# Reading a nanobody interface with a bacterial glutaredoxin

A phenylalanine sits directly after the first cysteine of this bacterial glutaredoxin's CXXC motif, offering a broad aromatic surface to a binder, here a nanobody. All structures and outcomes below are computed predictions, and nothing has been measured in an assay.

Target sequence: MRQAEVVVYLSRSCFYCIRAKHLLHNKGVSYASIIVDSDPALWDEMEARSGRSTVPQIFIDKHPIGGFSDMAELDRQGLLNPLLFPTTD

Starting nanobody: QVQLVETGGGLVQAGGSLRLSCVASGGISSIEIMGWFRQAPGKERDFVAGIEPEGGSTYYQDSVKGRFTISRDNAKNTVYLQMNSLKPEDTAVYYCKAGLRGRGGGDGGGGVWGRGTLVTVSS

Predicted structure:
Amino acid sequence: MRQAEVVVYLSRSCFYCIRAKHLLHNKGVSYASIIVDSDPALWDEMEARSGRSTVPQIFIDKHPIGGFSDMAELDRQGLLNPLLFPTTD
Amino acid sequence: QVQLVETGGGLVQAGGSLRLSCVASGGISSIEIMGWFRQAPGKERDFVAGIEPEGGSTYYQDSVKGRFTISRDNAKNTVYLQMNSLKPEDTAVYYCKAGLRGRGGGDGGGGVWGRGTLVTVSS
Repeated sequence: MRQAEVVVYLSRSCFYCIRAKHLLHNKGVSYASIIVDSDPALWDEMEARSGRSTVPQIFIDKHPIGGFSDMAELDRQGLLNPLLFPTTD
Repeated sequence: QVQLVETGGGLVQAGGSLRLSCVASGGISSIEIMGWFRQAPGKERDFVAGIEPEGGSTYYQDSVKGRFTISRDNAKNTVYLQMNSLKPEDTAVYYCKAGLRGRGGGDGGGGVWGRGTLVTVSS
């Protein structure tokens, strides 16, 4: 197994961003943070990639999986771990 | 409309304690998480602590762990921040924030802010 590439678009004043980071930390996952505060270009980039205008937006192996609620639902269903730690086989 | 009112700020000496309160009113059934951010002079607003509904998690910025405790009283729709062992670097305007359920395409956006309460810690 490997760890997937995880990228998260975040705002410093967002509770759901705090919750998303906490969930990923508990999984032992390394991720890249893209802080969109005060940067319209990064905000536009997030919207173009995700189709959404809210934070956070989480990408796993470059696939948009949505925001915190989407990630938490995948976790509740037991579907998040296979995405974060895909088999090499 | 959710409305948040903070109280409990003031002047305190280093090493002292304060308890902040945030009372929520209005569409409170839509609140999914509440907590505190703070803004020191010349700095951006930064996370302090958060608390989920009954039985849920609490969250703390590393610099306040062990000194601050967030709690809630659901009967009063109130969230508290007990701040102990206060340091001059804790001086800031403290803002209550409520994160709302089912916002902005399902999550990740928005919320409601209080007006803030000033905490000054003198050395």

Numbering runs sequentially along each chain and follows no antibody scheme. The phenylalanine is the target's F15, in a helix with Y16, I18, R19 and H22. The binder surrounds it with I33, F37, F47 and K97, and forms salt bridges to the target's R19 through E32 and E52. Each variant is compared with the working design, the best one so far.

## E52K and Y59N

Making E52K and Y59N in CDR2 gives a variant that ranks worse. Binder position 52 trades its salt bridge with the target's R19 for a hydrogen bond to Y16. N59 hydrogen-bonds to the target's H22 and still meets R19, but lacks the tyrosine's contact with I18. Charge reversal near an arginine and loss of a ring are both plausible costs. The starting design stays.

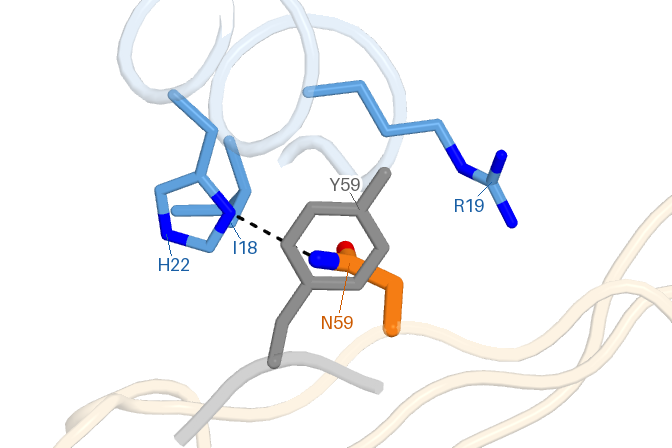
Y59N beside the target's I18, R19 and H22, with the old side chain gray, the new one orange and target residues blue. Only one of the repeated predictions is pictured each time, with dashes for its possible hydrogen bonds; the text follows the consensus of the predictions, so the two can differ.

## E32D and G104Q

With E32D in CDR1 and G104Q in CDR3, the design ranks better. The shorter acid keeps the salt bridge to the target's R19 and the hydrogen bond to Y16, though it packs less against that ring. G104 grazes the target's T54, whereas Q104 finds no lasting partner. These contacts do not explain the gain. Both replacements are carried forward.

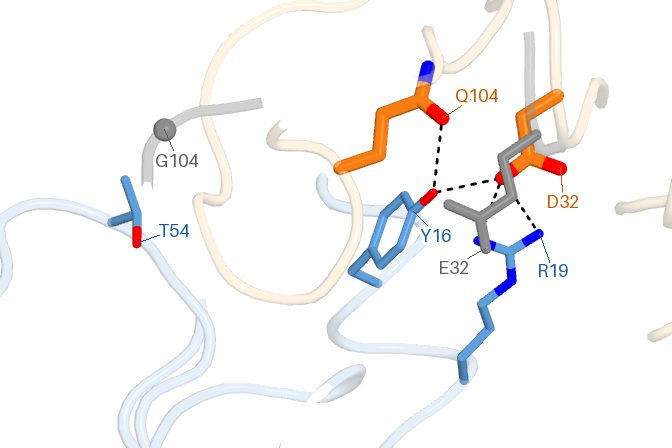
E32D and G104Q with the target's Y16, R19 and T54.

## R103V and D107N

The CDR3 pair R103V and D107N is superior by the score. V103 brushes the target's Y16, where the arginine had no stable contact. Position 107 exchanges a backbone hydrogen bond to the target's T54 for packing against W43. The pose shifts, bringing the binder's Q104 against the target's T54 and G105 into a backbone hydrogen bond with V55. The benefit may lie in this reseating of the loop, and both replacements stay.

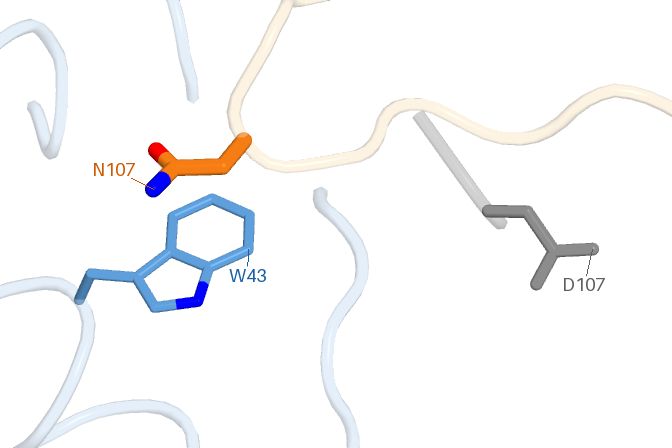
D107N near the target's W43, with the old binder laid onto the new pose.

## G105M and G106T

G105M with G106T in CDR3 ranks better. M105 preserves the backbone hydrogen bond to the target's V55 and lays a flexible, nonpolar side chain against S11, C14 and V55. T106, like the glycine, only skims the region around the target's W43, to which the binder's N107 now hydrogen-bonds. The methionine's added packing is a likely contributor, though it is not tested alone. This becomes the working design.

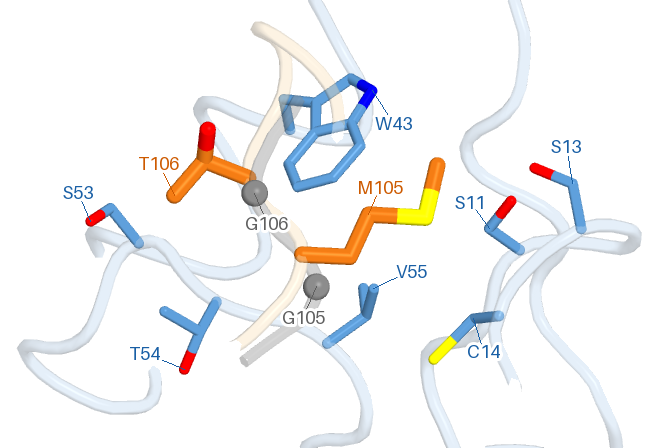
G105M and G106T among the target's S11, S13, C14, W43, S53, T54 and V55.

## V103W and T106W

Two tryptophans in CDR3, V103W and T106W, make the design rank far worse. W103 loses the valine's light contact with the target's Y16, and W106 merely grazes T54. Between them, the binder's Q104 loses its hydrogen bond to T54, and M105 its hold on S11 and the V55 backbone. The bulk appears to unseat the loop, and neither replacement is kept.

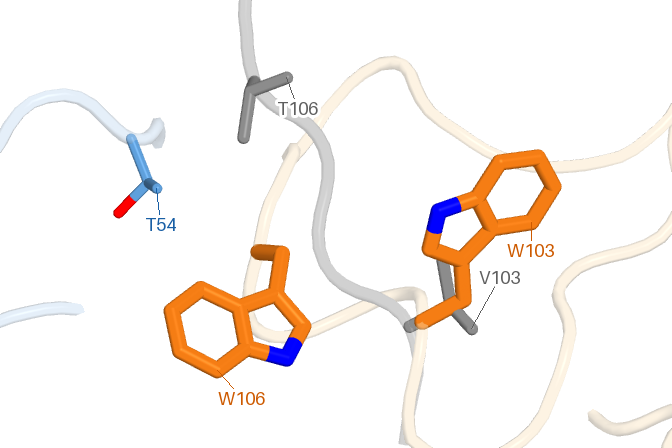
T106W and V103W with the target's T54, the old binder laid onto the new pose.

## G35K and T106W

Combining G35K in CDR1 with T106W also ranks far worse. The prediction cannot place this variant reliably, so its contacts cannot be read. In the working design, which stands, G35 lies just within reach of the target's F15, and a long charged side chain may not fit there.

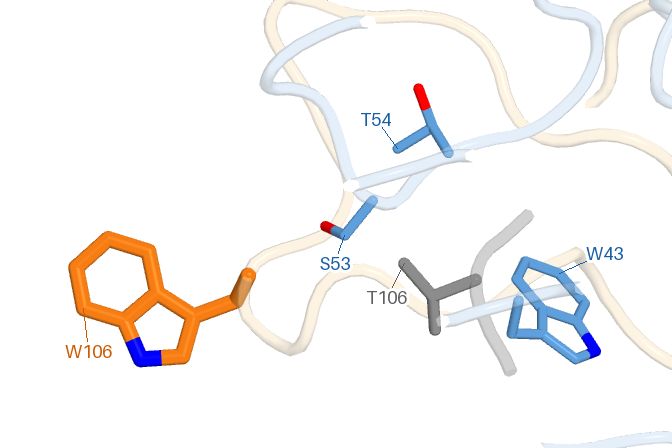
T106W with the target's W43, S53 and T54, the variant laid onto the earlier design's pose.

## G35D and T106V

G35D with T106V is far inferior by the score and is dropped. D35 reaches the target's F15 and pairs with R19, while V106 loses the threonine's light contacts. The pose shifts, separating the binder's D32 from R19 and its F37 from F15. A new salt bridge can come at the expense of an existing one.

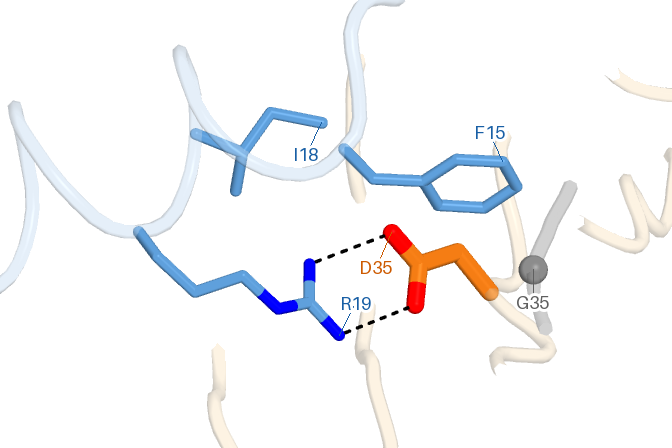
G35D with the target's F15, I18 and R19.

## I33V

On its own, I33V in CDR1 ranks worse. Valine meets the same target residues, F15 and R19, with one carbon fewer. It presumably fills the space less completely, so isoleucine stays.

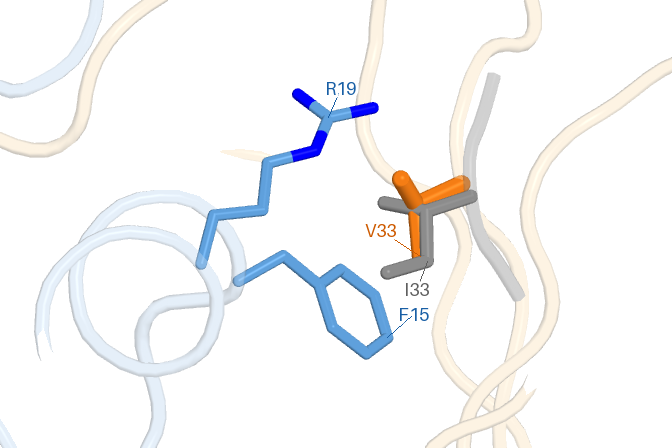
I33V against the target's F15 and R19.

## A98F and T106D

The CDR3 replacements A98F and T106D prove inferior by the score. F98 grazes the target's F15 just as alanine does, and D106 keeps only a faint contact, with V55. The binder's Q104 loses Y16 and its hydrogen bond to T54, while M105 leaves S11. This disturbance of the loop is a likely cost, and the working design holds.

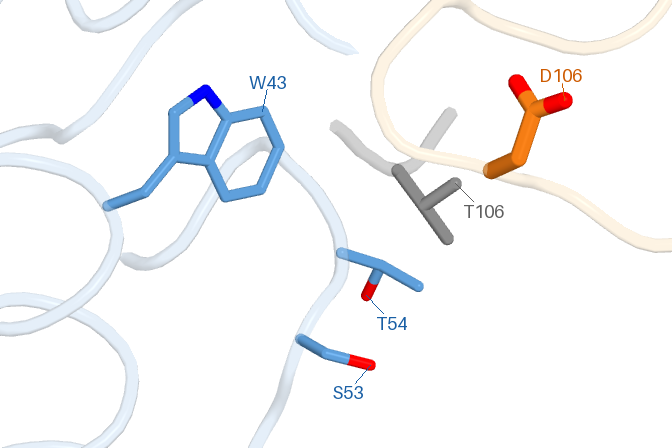
T106D near the target's W43, S53 and T54.

## G99S

The single CDR3 replacement G99S ranks worse. Serine brushes the target's Y16 as well as F15, and nearby binder residues gain contacts with both rings, but the binder's D32 loses its salt bridge to R19. Even a small side chain seems to unsettle this region, so glycine remains.

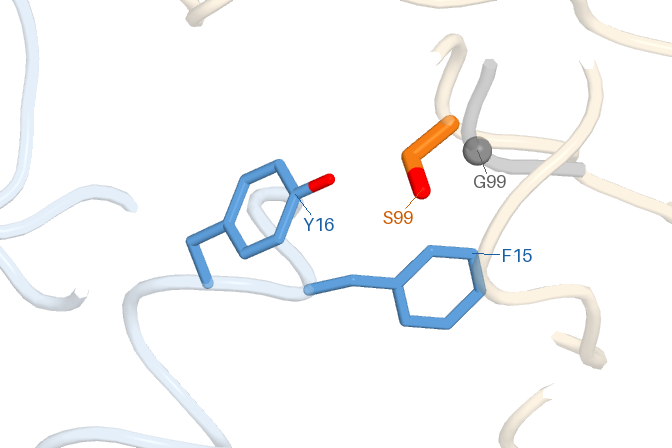
G99S beside the target's F15 and Y16.

## M34N and G35L

M34N and G35L in CDR1 rank far worse together. Position 34 stays marginal to the target's F15, while L35 presses against F15 and I18. However, the binder's F37 loses F15, and both D32 and I33 lose R19. Leucine may be displacing better contacts, and asparagine may weaken the core that position 34 usually faces. Neither is adopted.

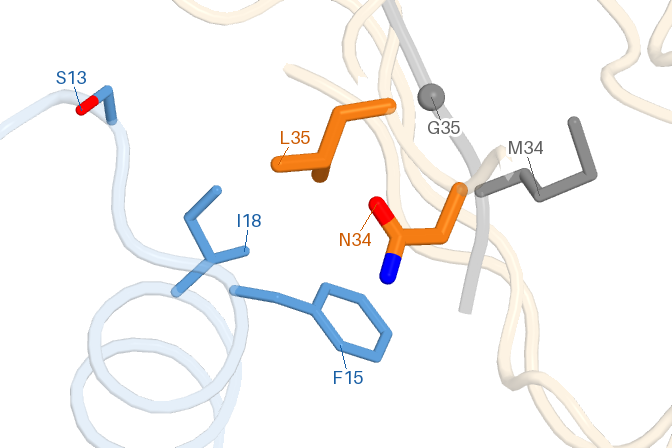
G35L and M34N with the target's S13, F15 and I18.

## I33Y and T106N

With I33Y and T106N, the variant is far inferior by the score and is set aside. Y33 retains the target's F15 but not R19, while N106 makes the same light contacts as threonine. The binder's D32 loses its salt bridge, and F37 and K97 both leave F15. The larger ring at 33 is the likelier cause, although the pair is not separated.

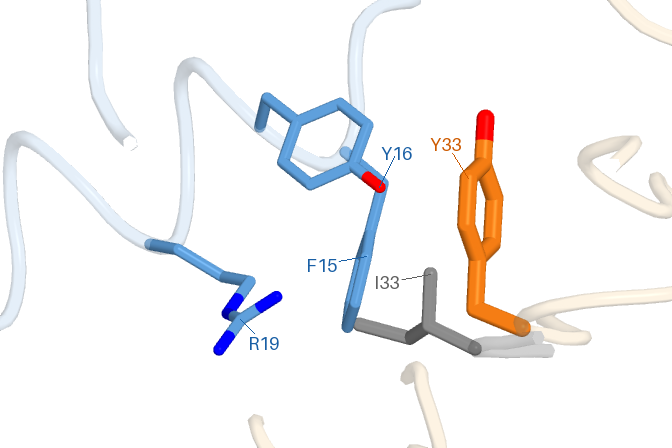
I33Y with the target's F15, Y16 and R19.

## Y59W and A98Y

Y59W in CDR2 plus A98Y in CDR3 ranks far worse. W59 hydrogen-bonds to the target's H22 and rests against R19, giving up the tyrosine's contact with I18. Y98 gains no more of F15 than alanine has. The binder's D32 loses R19 and Q104 loses Y16, suggesting that the larger rings disturb the fit. Both are discarded.

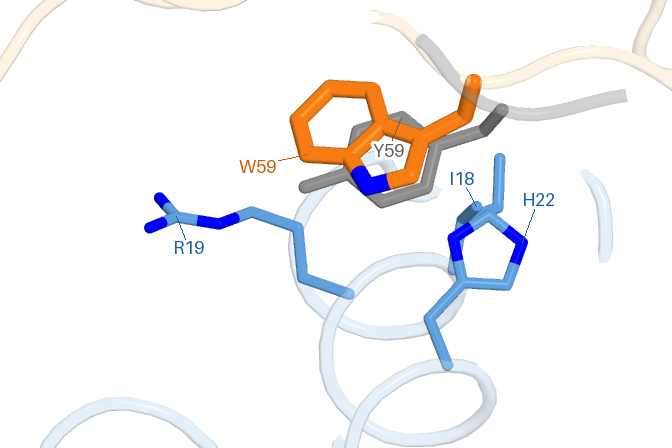
Y59W with the target's I18, R19 and H22.

## M105W

M105W alone, in CDR3, ranks worse. Tryptophan keeps methionine's partners on the target, adds packing against S13 and hydrogen-bonds to S11. Next door, however, the binder's Q104 comes off Y16. The rigid ring may fit at its neighbor's expense, and methionine is retained.

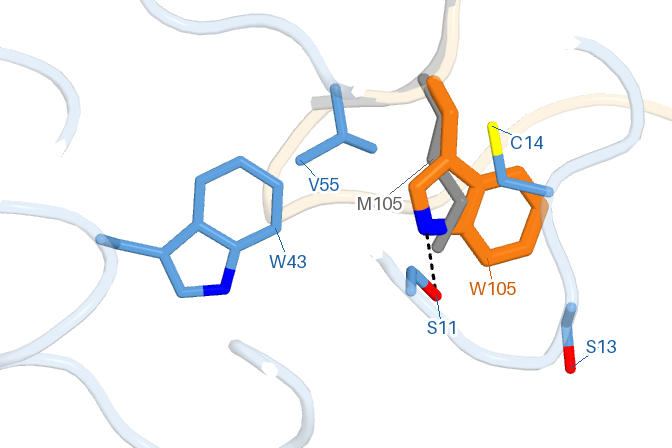
M105W among the target's S11, S13, C14, W43 and V55.

## T106S

T106S ranks about level with the working design. Both side chains lightly touch the target's W43, S53 and T54, so threonine's methyl group seems to contribute little. T106 stays.

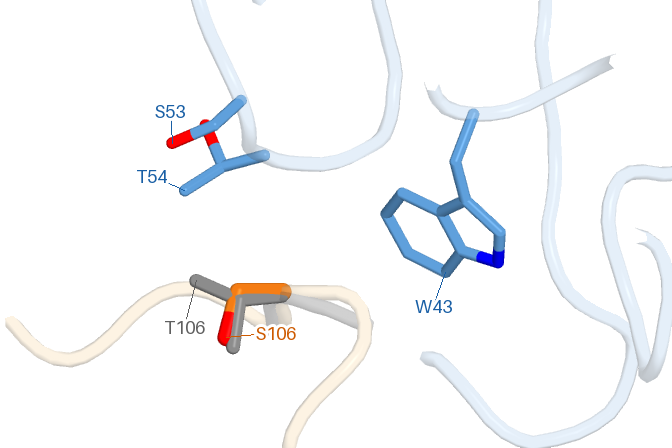
T106S near the target's W43, S53 and T54.

## I33D and G99F

Pairing I33D with G99F gives a variant that ranks far worse. D33 still meets the target's F15 and forms a salt bridge with R19, and F99 lies against F15 and Y16. Yet the binder's D32 loses its own bridge and Q104 loses Y16. The result fits the costs of changing 33 and 99 singly, and the working design is unchanged.

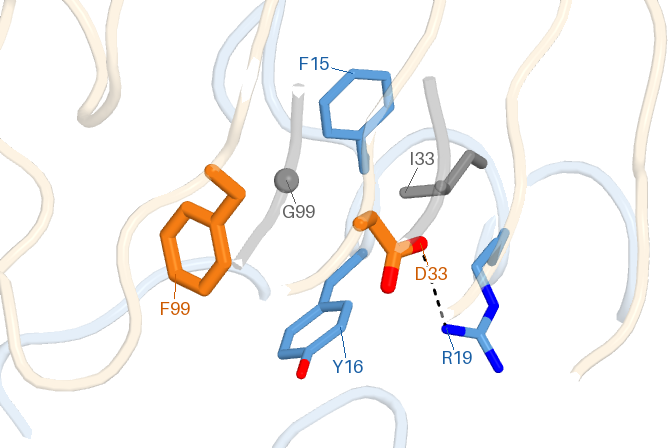
I33D and G99F with the target's F15, Y16 and R19.

## P53V

P53V in CDR2 is superior by the score and is kept. Neither proline nor valine at this binder position has a lasting target contact, but in CDR3 the backbone of G102 gains a hydrogen bond to the target's Y16. The effect is presumably indirect, perhaps through releasing proline's backbone constraint.

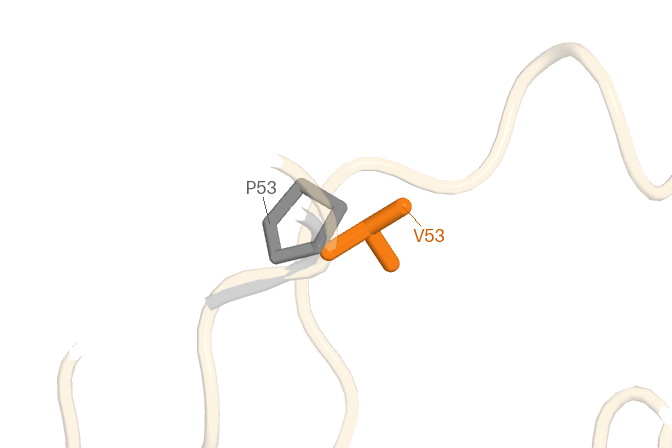
P53V, with no target residue close enough to be drawn.

## The resulting design

The best design overall carries E32D, P53V, R103V, G104Q, G105M, G106T and D107N. It ranks far better than the start, and its interface is predicted with confidence.

Final sequence: QVQLVETGGGLVQAGGSLRLSCVASGGISSIDIMGWFRQAPGKERDFVAGIEVEGGSTYYQDSVKGRFTISRDNAKNTVYLQMNSLKPEDTAVYYCKAGLRGVQMTNGGGGVWGRGTLVTVSS

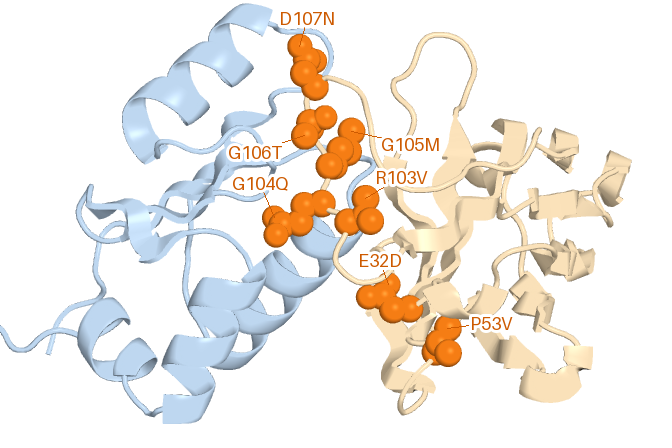
The final complex, with the target pale blue, the binder pale orange and side chains that differ from the start as orange spheres.

## What this target wants from a binder

Around the target's F15, the predictions favor close packing from the binder's I33, F37 and K97, with isoleucine preferred to valine at 33. The binder's F47 covers the target's I18, and Y59 spans I18 and H22. The target's arginines suit acids, with the binder's D32 and E52 meeting R19 and D46 meeting R12. Every variant that loses the D32 bridge ranks lower, whatever else it gains.

In CDR3, the predictions favor methionine at 105 against the target's S11, C14 and V55, with a backbone hydrogen bond to V55. On either side, neutral amides both pack and hydrogen-bond: Q104 with the target's T54 and N107 with W43. Binder position 106 accepts threonine or serine, and in CDR2, position 53 prefers valine to proline.

The predictions argue against added bulk near F15. Glycine is preferred at binder position 99, and no variant that enlarges 35 or 98 helps, although those always carry a second replacement. Every tryptophan introduced into CDR3 also accompanies a lower rank. A new contact is worth having here mainly when the existing ones survive it.